User: The target is adenosylcobinamide kinase from Lachnospiraceae: MIVFVLGIPDSGKSSKAEEIAVRLAGDGRKIYIATMIPFGEEGKKRVEKHRKLRAGKGFETIECPVKIQSLIEDFSVYSDNSTKTENMSGIHPQSQDTCLLECMSNLVGNEMHSDDNSKLSDDEFVKYITQSVKAFGKSVKNLVIVSNSFSLEGEGYDEDTKRYTRLIDLVNNDLKKYADEVYEFLDERWTHN
The starting design is an 85-residue minibinder: MSELFEKIKELLEKAEEIIKKTANIAPLILDYTIIRALKTVRDIKKIEKKLLKSGKITKQQSKNILQAIENIYKKMNKLEEKMKQ

Predicted complex (target, then binder):
């Protein structure tokens, strides 16, 4: 099952997504996939605190800031000799696992600044990201995907930031149509399709 | 003085500018601001590693560059905490 959780910052979308992943997993293994890169000692302490809190809910944590499809063991070995991610540290999602991917905003931002993607058009980039996430989602029992919704109203944004917000919007719209269930924070409340 | 050392100085200034300009922008873009600054820091680290390995900078110059990076991290963490209040 593919579930898409979409909300503004501070909507409680992380807690909402964790709740859904716990429910879908039942007694099965739960894996939290972190796309954010910690920075400095303060950043590492903050990440470790959140890792401990999630472990209390039964999550194992892996880091995958780019190339989400590389978490597919068979796919990454046989696809094209792509370099393994530096974050594959012995835990690999399996077909019976429930995974929580947090979040698409960081994944898109990280991938925009990957040398491999520097020449992709907007359409090619969106297709790459969405196909990568869809391929990964087919390899596990359940995938809960977290993303940010943004207001397109942003004065003072440079062209690079405008591109980022546009790409997030396009990715969100594609995954929203693909997912089996969508939870969206609108008008200060959660809606469910 | 090598072109790479001047490039490190330029990249350090760029990272500071990214953080400063974004401090007054909506918190909705905070994550992307952090990502841009981290990309710049990653490029600095690559150049610093090359210069140290080839002997084109001293160990003290390397320490100074790494300290400048740590100061950038502290500013980024403060910005993130402030925006979540």
């Amino acid at each position: 099952m593919i579930v898409f959780v979409l909300g503004i910052p501070d909507s409680g979308k992380s807690s909402k997504a964790e709740e859904i992943a716990v429910r879908l997993a039942g007694d099965g293994r739960k894996i939290y996939i972190a796309t954010m890169i910690p920075f400095g000692e303060e950043g590492k302490k903050r990440v470790e605190k959140h890792r401990k809190l999630r472990a209390g809910k039964g999550f194992e944590t892996i880091e995958c800031p780019v190339k989400i499809q590389s978490l597919i063991e068979d796919f990454s070995v046989y696809s094209d000799n792509s370099t393994k991610t530096e974050n594959m540290s012995g835990i690999h999602p399996q077909s019976q696992d429930t995974c929580l991917l947090e979040c698409m905003s960081n994944l898109v931002g990280n991938e925009m600044h990957s040398d491999d993607n520097s020449k992709l058009s907007d359409d090619e980039f969106v297709k790459y990201i969405t196909q990568s996430v869809k391929a990964f989602g087919k390899s596990v029992k359940n995938l809960v995907i977290v993303s940010n919704s943004f207001s397109l109203e942003g004065e003072g944004y440079d062209e690079d930031t405008k591109r980022y917000t546009r790409l997030i919007d396009l990715v969100n719209n594609d995954l929203k149509k693909y997912a089996d269930e969508v939870y969206e924070f609108l008008d200060e409340r959660w809606t469910h399709n | 003085m090598s072109e790479l050392f001047e490039k490190i100085k330029e990249l350090l200034e760029k990272a500071e500018e990214i953080i400063k300009k974004t401090a007054n922008i909506a918190p909705l873009i905070l994550d992307y601001t952090i990502i841009r600054a981290l990309k710049t820091v990653r490029d600095i680290k690559k150049i610093e590693k090359k210069l140290l390995k080839s002997g084109k900078i001293t160990k003290q110059q390397s320490k100074n560059i790494l300290q400048a990076i740590e100061n950038i991290y502290k500013k980024m963490n403060k910005l993130e905490e402030k925006m979540k209040q």
How does it sit?

Expert: Binder helix 2 supplies most contacts, with Y32 lodged among target G109, M112, H113, D160, T161 and Y164. Binder helices 2 and 3 together surround target F39. Every structure and binding effect described here is computed, not measured.

User: Binder I35 rests against target N106 and G109, and binder Y73 against target F39 and G40. Does I35S+Y73Q bind more tightly or more loosely?

Expert: More loosely, by prediction, so the start remains the incumbent, our best design so far. No reliable pose emerges. Both substitutions remove nonpolar surface, which probably costs packing.

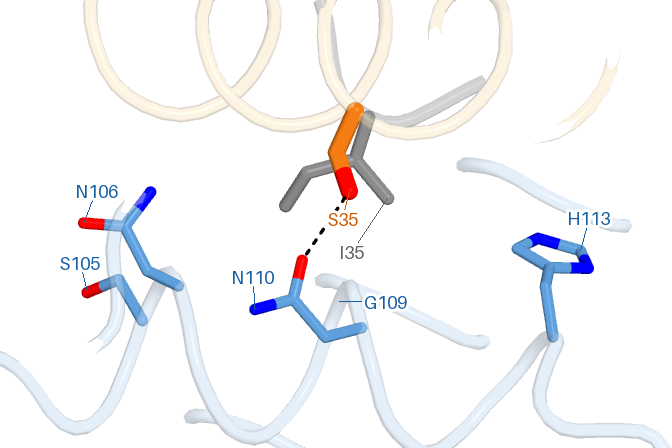
I35S, with the old side chain gray, the new one orange, and target residues including N106 and G109 blue. These views use one predicted model apiece and draw its polar contacts as dashes; only those that persist from model to model count as bonds in the text.

User: Binder L38 touches target I37 and F39, and binder K39 touches target H113. Is L38P+K39G better or worse?

Expert: Far worse; predicted binding drops, and the pose is uncertain. Proline and glycine side by side probably disrupt helix 2.

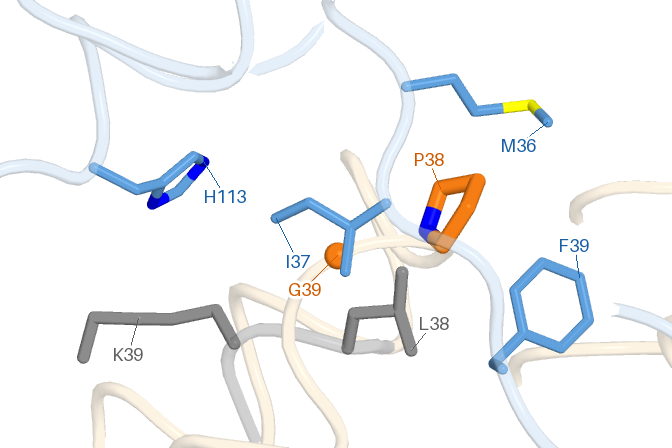
L38P+K39G overlaid on the earlier pose, near target I37, F39 and H113.

User: Rate Y73E+E80L for affinity. It replaces the tyrosine on target F39 and a glutamate salt-bridged to target R46.

Expert: Null, most likely, in the prediction, so the incumbent stays. Binder E73 still meets target F39 and G40, and binder L80 reaches target F39, perhaps offsetting the lost salt bridge.

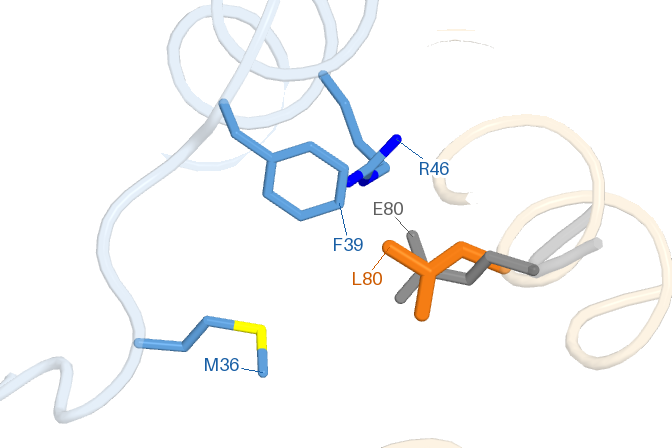
E80L beside target M36, F39 and R46.

User: Is L28V+I29Q+L38F+E80Q tighter or looser? Binder L28 contacts target P9 and F150, and binder I29 target Y157 and T161; the others meet target I37, F39 and R46.

Expert: Predicted to be looser, without a dependable pose. Reshaping several hydrophobic contacts while removing a charge may spoil the fit, but no single substitution can be blamed.

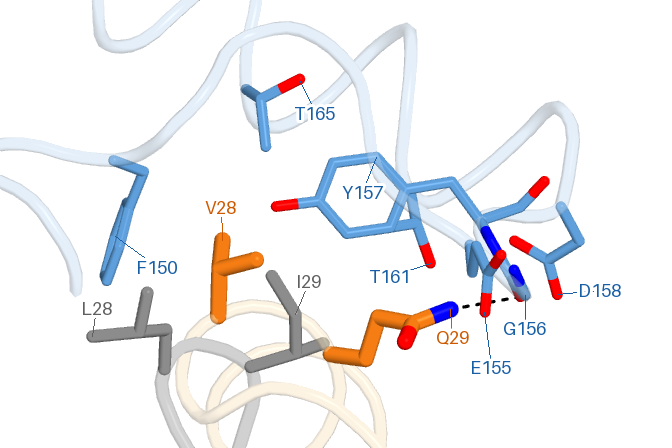
L28V+I29Q near target F150, Y157 and T161.

User: Would K7E+E70S be a better or worse design to order? Binder K7 has no stable contact, and E70 grazes target G40.

Expert: Neither; expected binding is about the same. Neither new residue holds onto the target, suggesting these positions contribute little.

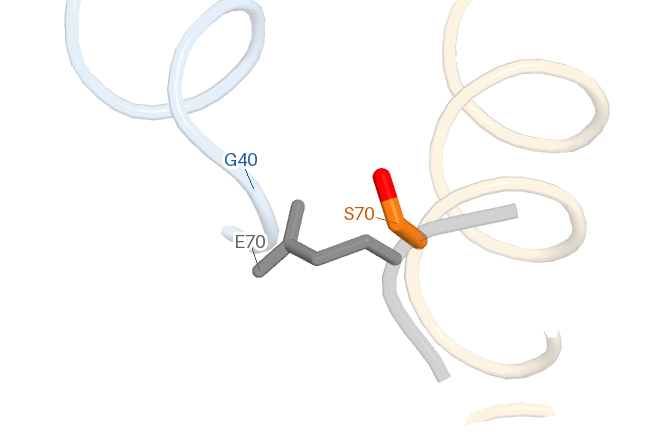
E70S near target G40.

User: Rate I34V+L38I+R42L. Binder I34 and L38 lie against target F39, while binder R42 brushes target H113.

Expert: Negative for predicted affinity, with no trustworthy pose. The smaller valine and differently branched isoleucine may fit target F39 poorly, though losing the arginine could also matter.

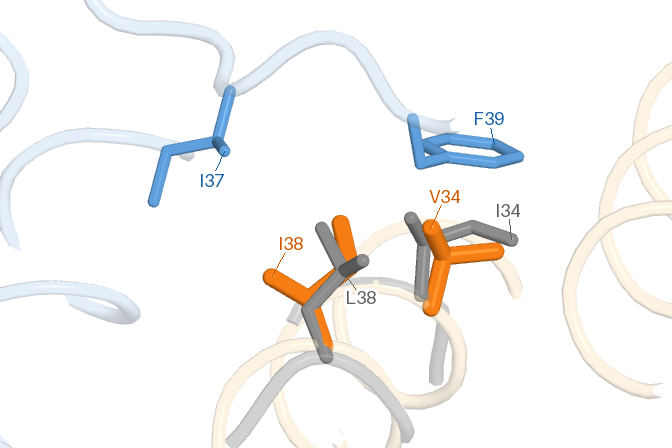
L38I+I34V beside target I37 and F39.

User: Does I25D+N77H tighten or loosen binding? Binder I25 grazes target Y157; binder N77 hydrogen-bonds to target R46 and the F39 backbone.

Expert: It tightens predicted binding and becomes the incumbent. Binder H77 hydrogen-bonds to the backbones of target F39 and G43, while binder D25 has no steady contact. Histidine may suit that exposed backbone, but either substitution could be responsible.

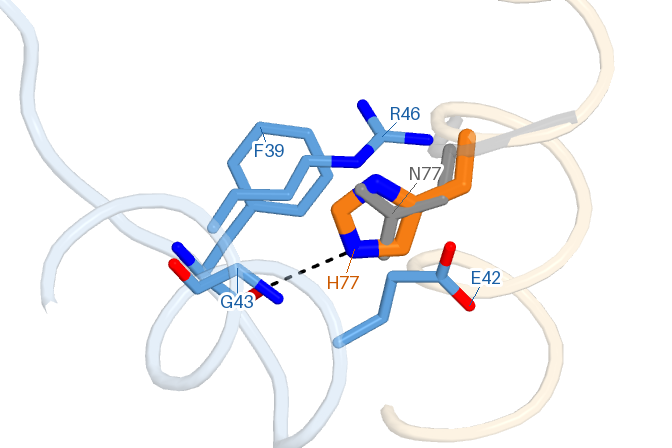
N77H among target F39, E42, G43 and R46.

User: Is I29A+Y73E+H77N better or worse? Binder I29 leans on target Y157, and binder Y73 and H77 on target F39.

Expert: Far worse in modelled binding, and the pose is unresolved. Y73E and N77 were each tolerated in other settings, so lost packing at binder position 29 is a suspect, as is the combination.

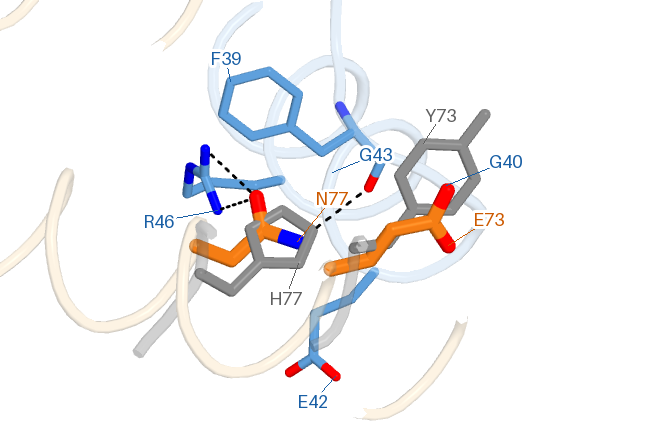
H77N+Y73E near target F39, G40 and G43.

User: Rate D31N+H77N+E80L. Binder D31 skims target N106 and nearby residues, binder H77 holds the target backbone, and binder E80 pairs with target R46.

Expert: Null is the prediction, so none is kept. Binder N31 hydrogen-bonds to target N106, binder N77 regains target R46, and binder L80 meets target M36 and R46. Binder L28 also packs more extensively. These gains may balance the lost salt bridge and backbone bond.

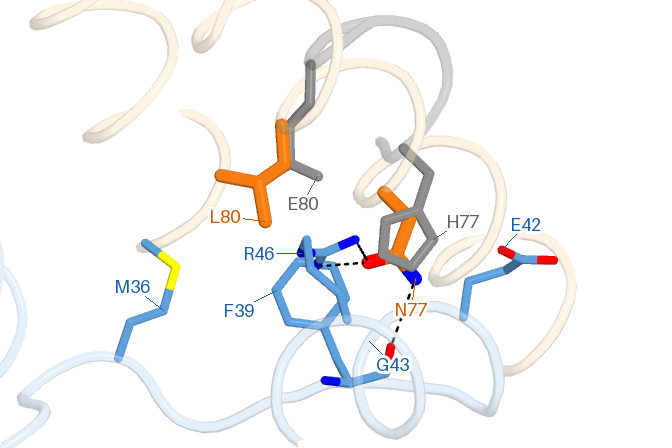
H77N+E80L near target M36, F39 and R46.

User: Is L28R+R36K tighter or looser? In the incumbent, L28 only brushes target P9 and F150, and binder R36 salt-bridges target D158 and D160.

Expert: Neither; it is expected to bind about as well. Binder R28 lies against target F150, and binder K36 hydrogen-bonds to target T161, possibly compensating for the lost salt bridges.

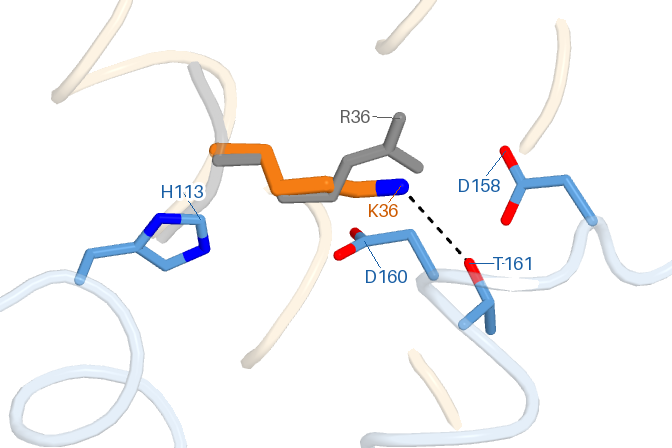
R36K near target D158, D160 and T161.

User: Is L28M+I29R better or worse? It replaces that same leucine and the isoleucine on target Y157.

Expert: Worse; computed binding drops. Binder M28 only grazes target F150 and S151, while binder R29 retains target Y157. Binder D31 gains a hydrogen bond to target N148, but binder Y32 loses target G109, suggesting a less favorable seating of the helix.

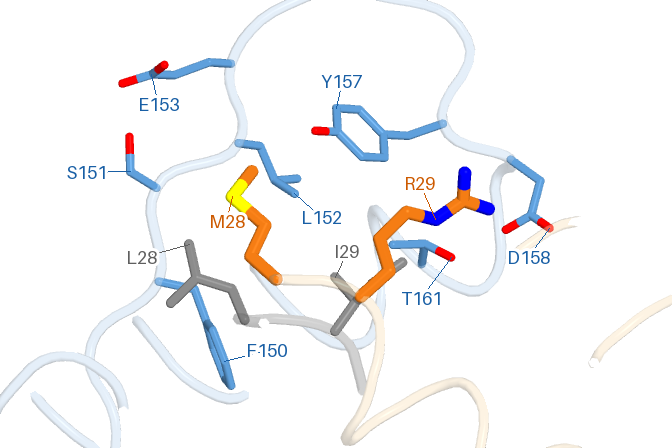
L28M+I29R near target F150, S151 and Y157.

User: Rate A23V+N24I+T40L+K78I. None of the original residues contacts the target steadily.

Expert: Positive for predicted affinity, making this the incumbent. The replacements make no steady contacts either, and binder H77 loses its bond to target G43, so the contacts do not explain the gain.

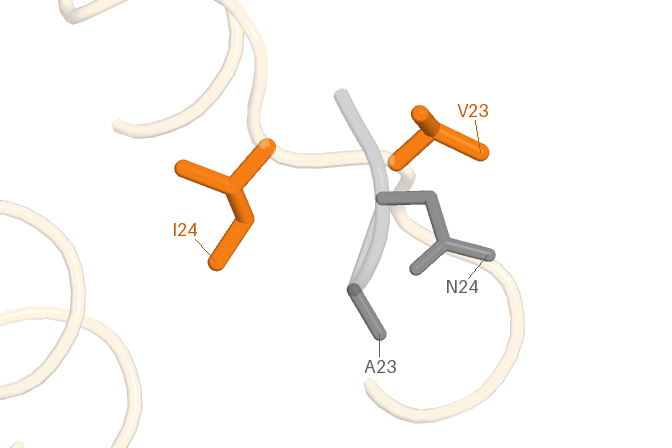
A23V+N24I, with the old binder overlaid on the new pose.

User: Is E10K+A37I tighter or looser? Neither binder position has a lasting target contact.

Expert: Far tighter, by prediction, and both are carried forward. Neither new residue engages the target, but binder V23 now reaches target G156 and Y157, and binder I35 target N110, while binder R36 loses a bond to target T161. The effect may be indirect, through how the helices settle.

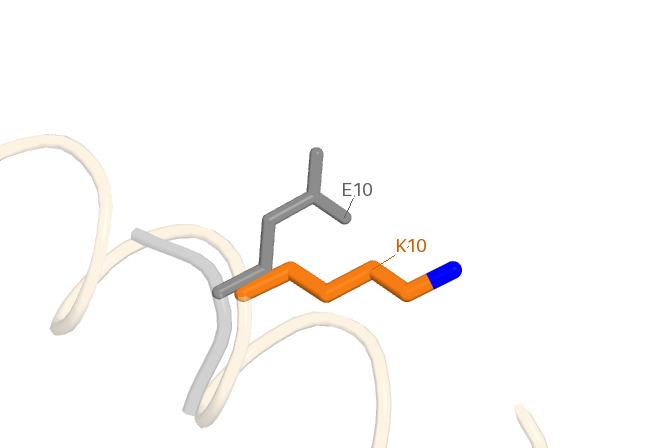
E10K on the binder.

User: Is S2D+V23A+I29L+H77F better or worse? Binder S2 has no steady partner, V23 and I29 touch target Y157, and binder H77 touches target F39 and E42.

Expert: Far worse for predicted binding. Binder A23 loses its contacts and F77 keeps only target E42, while binder L29 preserves its packing and D2 stays free. Weaker contact around target Y157 and F39 may be the cause.

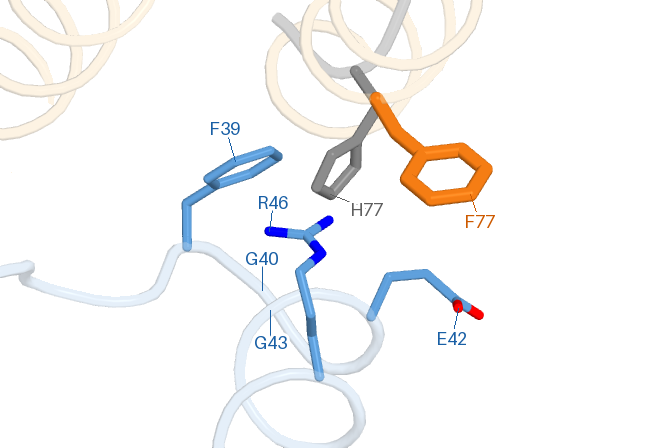
H77F near target F39 and E42.

User: Rate S2E+L51D+K82E, all at binder positions without stable target contacts.

Expert: Positive, the prediction says, and it becomes the incumbent. The new carboxylates stay off the target. Binder K14 gains a salt bridge to target D158, and binder I24 and D25 meet target I8 and F150 respectively, while binder V23 and D25 release target Y157. Added negative charge might favor this shift, but the link is unclear.

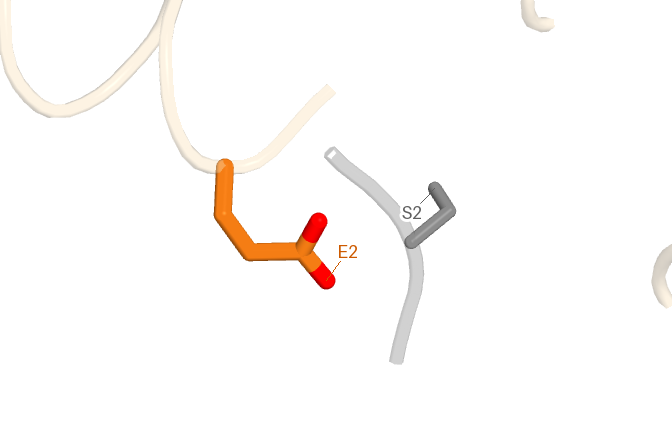
S2E, with the old binder overlaid on the new pose.

User: Is Y32V+Y73V+M76Y tighter or looser? Binder Y32 fills its pocket and hydrogen-bonds to target H113 and D160; binder Y73 and M76 flank target F39.

Expert: Far looser, as modelled. Binder V32 retains only target Y164, binder V73 and Y76 make no steady contact, and binder H77 loses target F39. Both main patches probably suffer, though their shares cannot be separated.

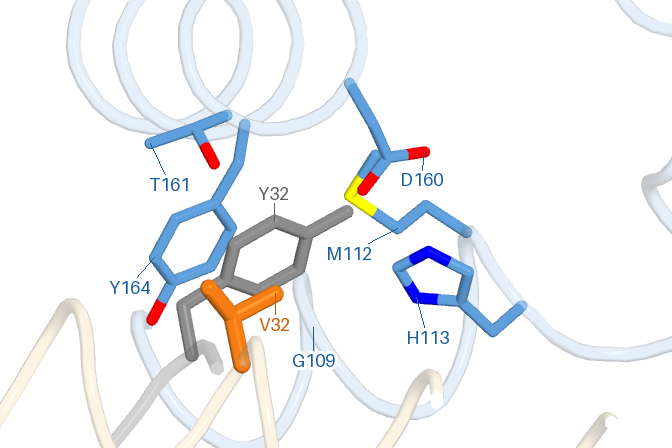
Y32V among target H113, D160 and Y164.

User: Which design is best overall, and what does this target want?

Expert: The incumbent, which combines I25D+N77H, A23V+N24I+T40L+K78I, E10K+A37I and S2E+L51D+K82E, is predicted to bind far better than the start: MEELFEKIKKLLEKAEEIIKKTVIDAPLILDYTIIRILKLVRDIKKIEKKDLKSGKITKQQSKNILQAIENIYKKMHILEEEMKQ

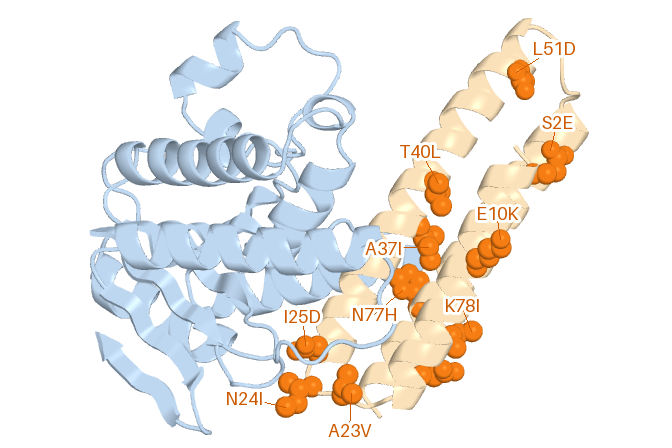
The final complex, with the target pale blue, the binder pale orange, and side chains differing from the start as orange spheres.

The predictions favor tyrosine at binder position 32, combining ring packing with hydrogen bonds to target H113 and D160. They also favor a largely hydrophobic collar of binder I34, L38, Y73 and M76 around target F39, with histidine or asparagine at binder position 77 bonding to that residue's backbone.

Binder L28, I29 and I35 add aliphatic packing, and every design that replaces I29 fares worse, though always alongside other substitutions. At the rim, basic binder residues meet target D115, D158 and D160, and acidic ones meet target R46, although the salt bridges from binder positions 36 and 80 appear replaceable.

The predictions argue against proline with glycine in helix 2, and against shrinking several packing residues together. Positions outside the interface also deserve attention, since the largest predicted gain comes from substitutions with no steady target contact.